A phenylalanine on one of the target's helices is the landmark of this site: side chains from several strands of the starting binder gather around its ring. The target is a putative anti-sigma regulatory factor, a serine/threonine protein kinase from Catenulispora, and the design is an 82-residue minibinder. All structures and binding outcomes here are computed predictions, not measurements.

Target sequence: MDPEAHSLRTSAGIETGSDLDGEAGTEAETVVIQVPADADYLPIIRSASAHVATKLGCTLSEVADLRLAVDEACGLLLRHTVRDGDATDGANSVGDLVCRFILEGSSLRAVLSRQARNVASPQSDEFGWTILSALVDDIVWRVDGPTVHVEILKRRTGGK

Starting binder: MKAKSLEEVIEYLMEKYNLTNYDYIKPVKIKDGELYKIVRLENPDDNYAYIILAEYDENGKVIKLTVRESIKGDEFEFEVEQ

Computed backbone of the complex, before any changes:
């Protein structure tokens, strides 16, 4: 075994040592939450979004904005996608709702995904799309094979 | 339902649903020529919220008041008294 790892701790352990170069992965941290695709579980995602935004240093107003944006984005997914694209085949498995929070310095990106068919443009939901557009710095609705995504980006106003 | 103003809708919802907090979420103007206010009302004990989208014309008159419950997505509109 390498004895250097042990003995060199004397300079690092006592002061601002550089004996052990641990790269802190602060550039992009990811938190993933997966719940059934059911509105009853949205409070879990909402609570997580508030926690992550607070960790990023968002103001109370920015945290409130993000909570609402995440609720609306999830709602858009639930309302504008279906498991099989029609009501007569509701016995098939439905993809869970997956929310990925990606912390990138002074920005938070939330990617909400569901394995489902997109059945309507999200812009046809005038209320939801208007609210999302007002709350976040960017939104993207994307269909990628069997998966529909809503990506939202929120920048912290007090960031670098 | 009918209302004369955003404030009337706020008061109605707070009373009907026992909402204890509200704040204005968004700036008045979202895009060129359109004026919006978004209000979130909530009761922390119930872990749900009501969202009002208020649309105004260029003269500052409210022209549309739409309400949505944040979890179940129930939506309804107040007819603006002109």
């Amino acid at each position: 075994m390498d004895p250097e790892a042990h003995s060199l701790r004397t300079s690092a352990g006592i002061e601002t040592g550089s004996d052990l170069d641990g790269e802190a992965g602060t550039e992009a941290e990811t938190v993933v939450i997966q719940v059934p695709a059911d509105a009853d579980y949205l409070p879990i995602i909402r609570s997580a979004s508030a926690h992550v935004a607070t960790k990023l240093g968002c103001t109370l107003s920015e945290v409130a904005d993000l909570r609402l944006a995440v609720d609306e984005a999830c709602g858009l997914l639930l309302r504008h996608t279906v498991r099989d694209g029609d009501a007569t085949d509701g016995a098939n498995s439905v993809g869970d709702l997956v929310c990925r929070f990606i912390l990138e310095g002074s920005s938070l990106r939330a990617v909400l995904s569901r394995q489902a068919r997109n059945v309507a443009s999200p812009q046809s939901d005038e209320f939801g799309w208007t609210i999302l557009s007002a709350l976040v710095d960017d939104i993207v609705w994307r269909v990628d094979g069997p998966t529909v995504h809503v990506e939202i980006l929120k920048r912290r106003t007090g960031g670098k | 339902m009918k209302a004369k103003s955003l404030e009337e809708v706020i008061e109605y919802l707070m009373e009907k649903y026992n909402l204890t907090n509200y704040d204005y979420i968004k700036p008045v103007k979202i895009k060129d020529g359109e004026l919006y206010k978004i209000v979130r009302l909530e009761n922390p004990d119930d872990n749900y919220a009501y969202i009002i989208l208020a649309e105004y014309d260029e003269n500052g008159k409210v022209i549309k008041l739409t309400v949505r419950e944040s979890i179940k997505g129930d939506e309804f509109e107040f007819e603006v008294e002109q």

That landmark is Phe127, met by binder Ile51, Leu53, Thr66, Arg68 and Glu75. Each step makes substitutions in the baseline, the best design so far, and is judged against it.

## Step 1: E75A

The E75A variant will presumably bind on par with the baseline. Binder Glu75, on strand 5, rests against target Phe127 but sits near the like-charged Asp125. Alanine gives up both the packing and the repulsion, which may cancel. Glu75 stays.

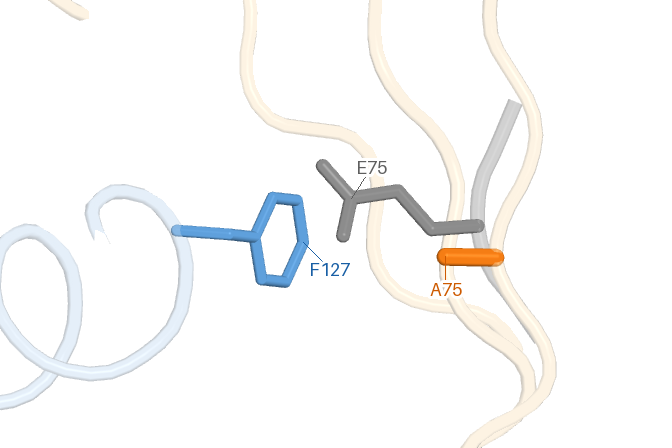
E75A beside target Phe127, with the old side chain in gray, the new one in orange and the target in blue. The close-ups each come from a single predicted structure, whose polar contacts are dashed; the description keeps to bonds found in a majority of the models.

## Step 2: I30M

I30M is predicted to be highly favorable for binding. Neither side chain holds a steady target contact from this strand 1 position, so direct contacts do not explain the gain. Elsewhere, binder Glu42 gains a salt bridge to target Arg46, and binder Ser70 a hydrogen bond to target Asp71. Met30 joins the baseline.

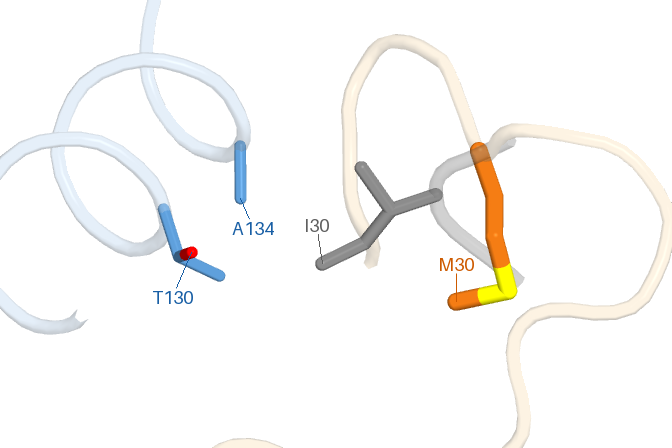
I30M with target Thr130 and Ala134.

## Step 3: D46G

Introduced into the baseline, D46G produces a large loss in predicted binding. Binder Asp46, in a loop, only grazes target Arg46 and Arg67, yet with glycine there, binder Glu42 loses its salt bridges to those arginines. Added flexibility may unsettle the loop in this setting. The baseline stands.

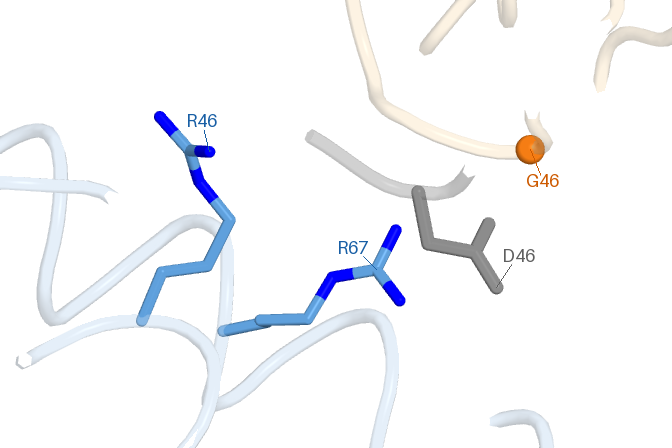
D46G with target Arg46 and Arg67.

## Step 4: I71T+V80E

Swap in I71T+V80E and the design is expected to end up a far weaker binder. Binder loop residue Ile71 lies against target Ala39, Leu42 and Asp71, while binder Val80, also in a loop, has no lasting contact. The variant cannot be placed reliably on the target, and neither substitution can be blamed alone. Both are dropped.

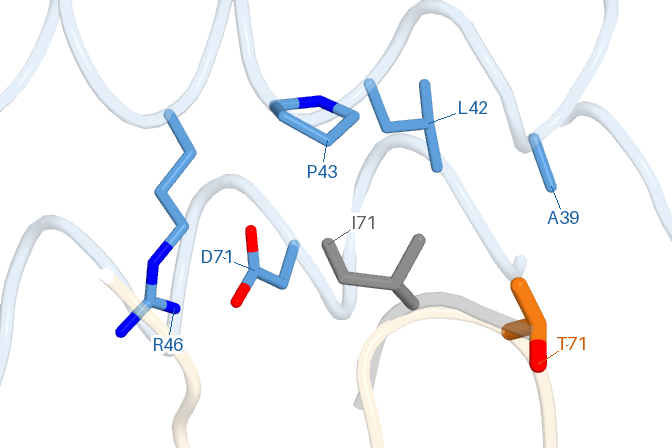
I71T laid onto the earlier design's pose, with target Ala39, Leu42, Pro43, Arg46 and Asp71.

## Step 5: S70F

Let's talk about S70F. It hurts predicted binding. In its binder loop, Ser70 hydrogen-bonds to target Asp71; phenylalanine instead presses against target Leu68 and Asp71. The binder shifts, and its Glu42 loses the salt bridge to target Arg46. A bulky ring probably suits a carboxylate less well than a hydroxyl does. Ser70 stays.

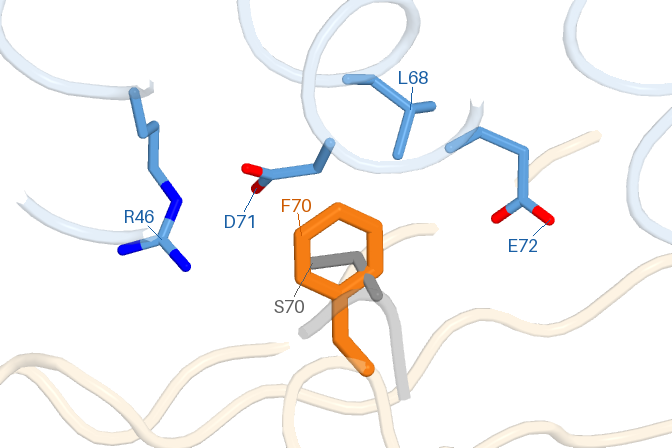
S70F with target Arg46, Leu68, Asp71 and Glu72.

## Step 6: R68L

The R68L variant will presumably bind far more weakly than the baseline. Binder Arg68, on strand 4, forms salt bridges with target Glu72 and Asp125 and leans on Phe127, despite the nearby positive charge of Arg79. The variant yields no trustworthy pose, but leucine plausibly leaves the acids without a polar partner. Arg68 stays.

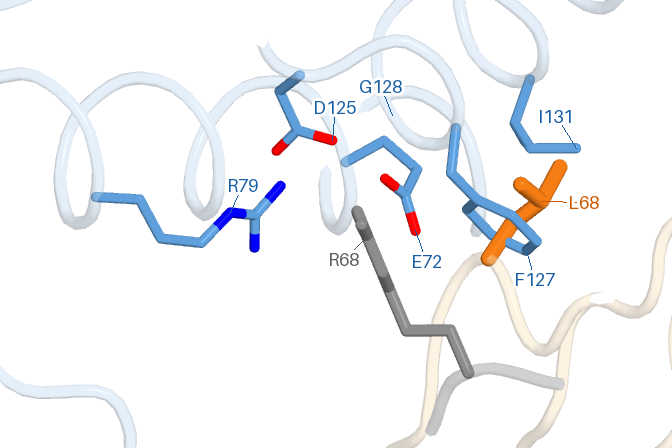
R68L laid onto the earlier design's pose, with target Glu72, Arg79, Asp125 and Phe127.

## Step 7: I71N

I71N is computed to be unfavorable for binding. The binder loop trades its packing against target Ala39, Leu42 and Asp71 for a hydrogen bond to target Arg46, which loses its salt bridge with binder Glu42. A small polar group apparently cannot repay the lost nonpolar contact. Ile71 stays.

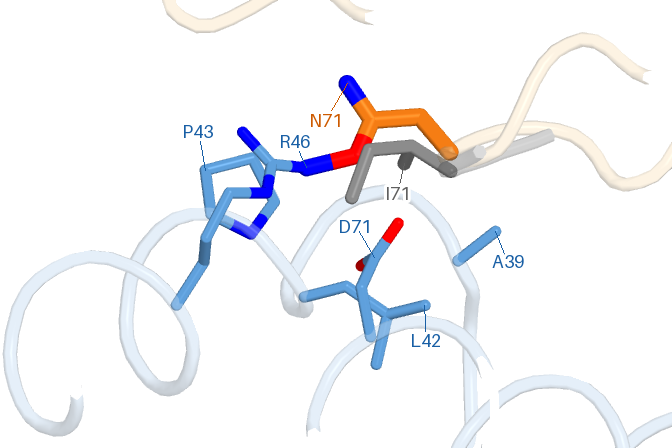
I71N with target Ala39, Leu42, Pro43, Arg46 and Asp71.

## Step 8: V28M

Swap in V28M and the modelled binding ends up much weaker. Binder Val28, on strand 1, makes a backbone-to-backbone hydrogen bond with target Ala134 and touches Val136 and Asp137. Methionine merely rests against Ala134. The compact, branched valine may hold the strand where the backbones can pair, and it is retained.

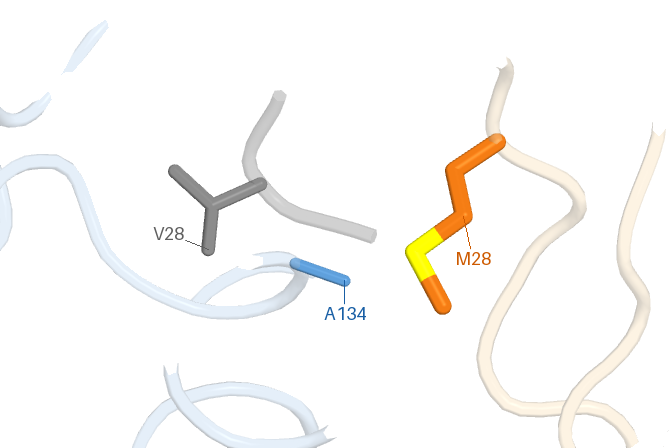
V28M beside target Ala134, with the old binder laid onto the new pose.

## Step 9: Y22I

Introduced into the baseline, Y22I produces a gain in predicted binding. Neither residue steadily touches the target from this strand 1 position, so the effect looks indirect. The binder repositions: its Asp23 forms a salt bridge with target Arg67, and its Tyr24 meets target Ala64 and Asp65, which binder Arg40 releases. Ile22 is carried forward.

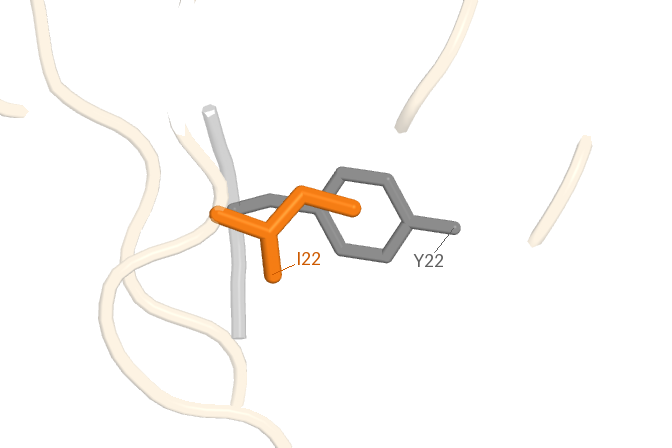
Y22I with the old binder laid onto the new pose and no target residue near enough to draw.

## Step 10: R68V

Consider R68V. It sharply hurts predicted binding. Valine keeps strand 4 in touch with target Phe127 but forfeits the salt bridges to Glu72 and Asp125. Together with the leucine result, this suggests that a purely nonpolar side chain is a poor match for the ring's acidic surroundings. The baseline stands.

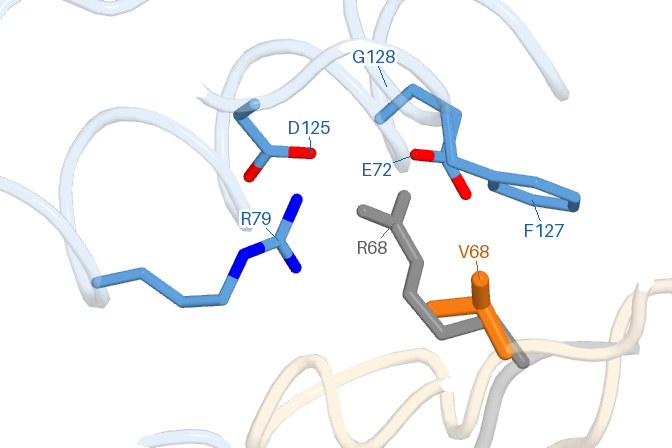
R68V with target Glu72, Arg79, Asp125 and Phe127.

## Step 11: Y24F+L53F

The Y24F+L53F variant will presumably bind much more weakly than the baseline. Without its hydroxyl, binder residue 24 loses the hydrogen bond to target Asp65; it also leaves Ala64 but keeps Leu68. On strand 3, binder Phe53 touches target Phe127 and Thr130 just as leucine does. The lost bond or the added bulk could be responsible, and the pair does not separate them. Neither is kept.

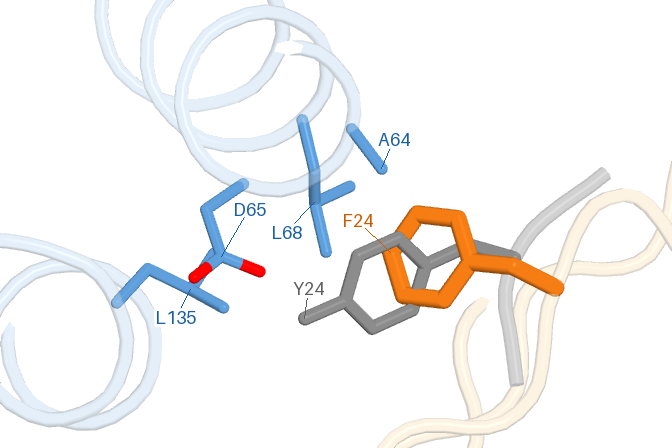
Y24F with target Ala64, Asp65, Leu68 and Leu135.

## Step 12: I38A

I38A is predicted to be strongly unfavorable for binding. Binder Ile38, on strand 2, sits against target Ile131, which alanine scarcely reaches. The pose changes, and binder Tyr24 loses its hold on target Ala64, Asp65 and Leu68. Hydrophobic bulk here seems to support the wider interface. Ile38 stays.

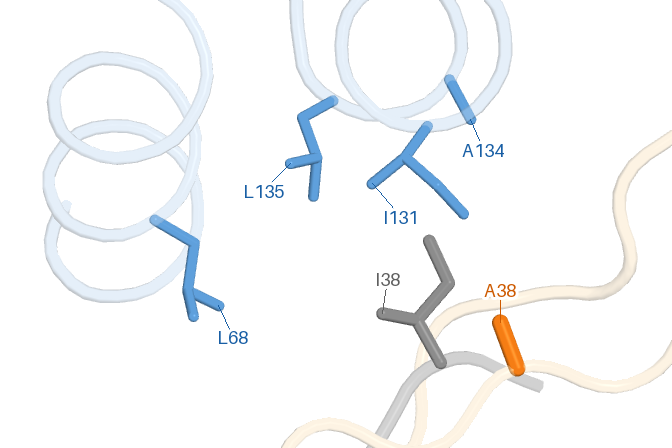
I38A with target Leu68, Ile131, Ala134 and Leu135.

## Step 13: D46G+E75V

Introduced into the baseline, D46G+E75V produces a gain in computed binding. Binder Asp46 has no steady contact by now, whereas the glycine backbone hydrogen-bonds to target Arg46, and binder Glu42 regains its salt bridge to that arginine. Binder Val75 keeps the packing on target Phe127 without glutamate's repulsion from Asp125.

D46G alone fares badly in step 3, but the baseline has changed since, so neither substitution can take sole credit. Both are carried forward.

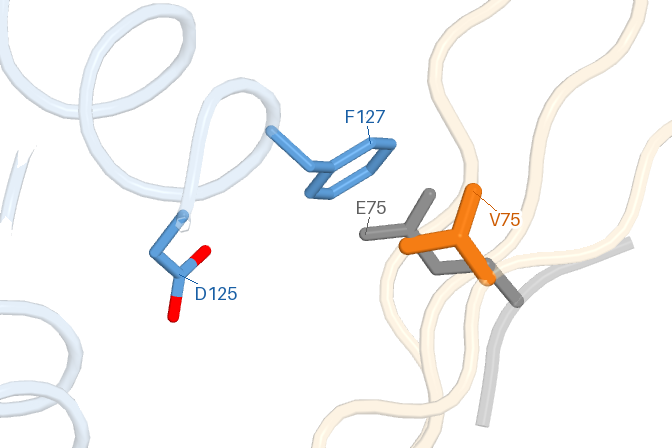
E75V with target Asp125 and Phe127.

## Step 14: I71Y

Swap in I71Y and the design is expected to bind much like the baseline. Binder Ile71 now only brushes target Ala39 and Arg79. Tyrosine lies against target Ala39, Leu42, Asp71 and Leu78 and hydrogen-bonds to Arg46 and Asp71. These richer contacts leave the flat outcome unexplained. Ile71 stays.

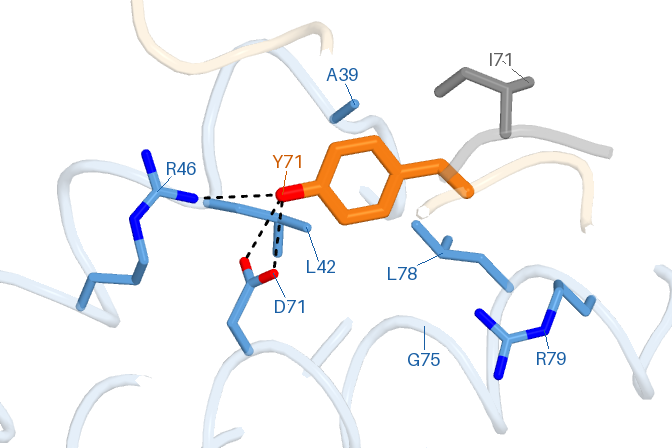
I71Y with target Ala39, Leu42, Arg46, Asp71, Leu78 and Arg79.

## Step 15: K31Q

Let's talk about K31Q. It leaves predicted binding about the same. Binder loop residue Lys31 only skims target Ser133, and glutamine makes no lasting contact, so little seems to be at stake here. Lys31 stays.

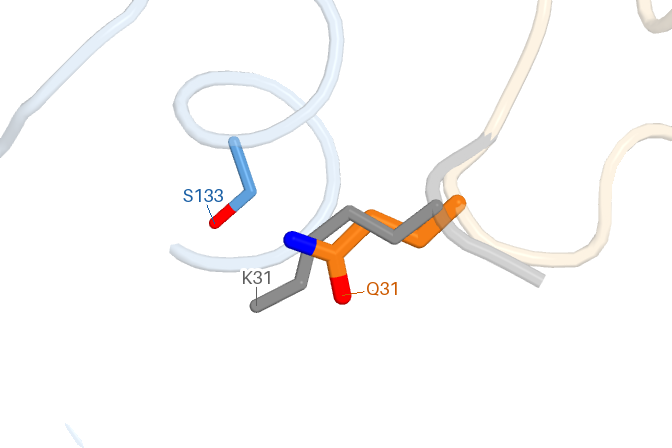
K31Q with target Ser133.

## Step 16: R68Q

The R68Q variant will presumably bind on par with the baseline. Glutamine loses the salt bridge to target Glu72, but it hydrogen-bonds to Asp125, stays against Phe127 and avoids repelling Arg79. Although leucine and valine are judged on earlier baselines, the contrast suggests that polar reach matters more than positive charge. Binder Arg68 stays.

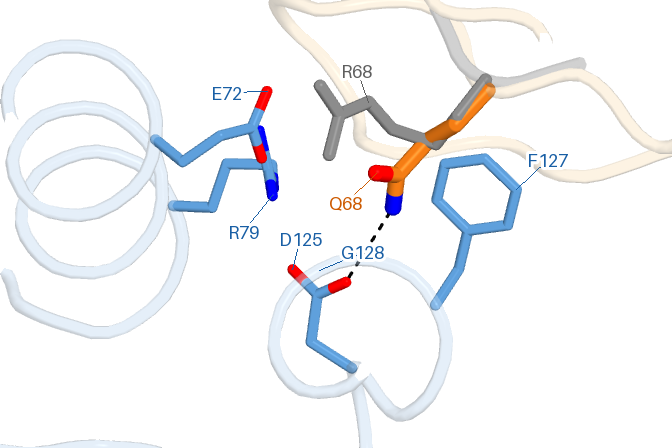
R68Q with target Glu72, Arg79, Asp125 and Phe127.

## What this target wants

The best design carries I30M+Y22I+D46G+E75V and is predicted to bind far better than the start.

Final binder: MKAKSLEEVIEYLMEKYNLTNIDYIKPVKMKDGELYKIVRLENPDGNYAYIILAEYDENGKVIKLTVRESIKGDVFEFEVEQ

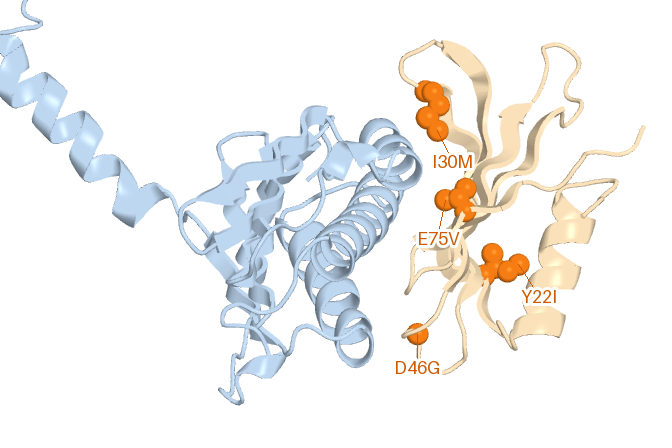
The final complex, with the target in pale blue, the binder in pale orange and the side chains that differ from the start as orange spheres.

The predictions favor a largely nonpolar surface over target Phe127 and Ile131, supplied by binder Ile38, Ile51, Leu53, Thr66 and Val75. At its edge, binder position 68 does best with a long polar side chain, arginine or glutamine, that touches the ring and reaches a neighboring acid.

Around this core, the favored design matches charges. Binder Asp23 and Glu42 pair with target Arg67 and Arg46, while binder Lys26 and Arg40 pair with target Asp65 and Asp71. Binder Tyr24 hydrogen-bonds to target Asp65, and binder Met30 now lies on target Thr130 and Ala134. Binder Ile22 appears to help without touching the target.

On the binder, the predictions argue against an aliphatic residue at 68, alanine at 38, methionine at 28, phenylalanine at 70 and asparagine at 71. They favor glycine at 46 only in the later setting that includes Ile22 and Val75, so each preference is best read with its surrounding sequence in mind.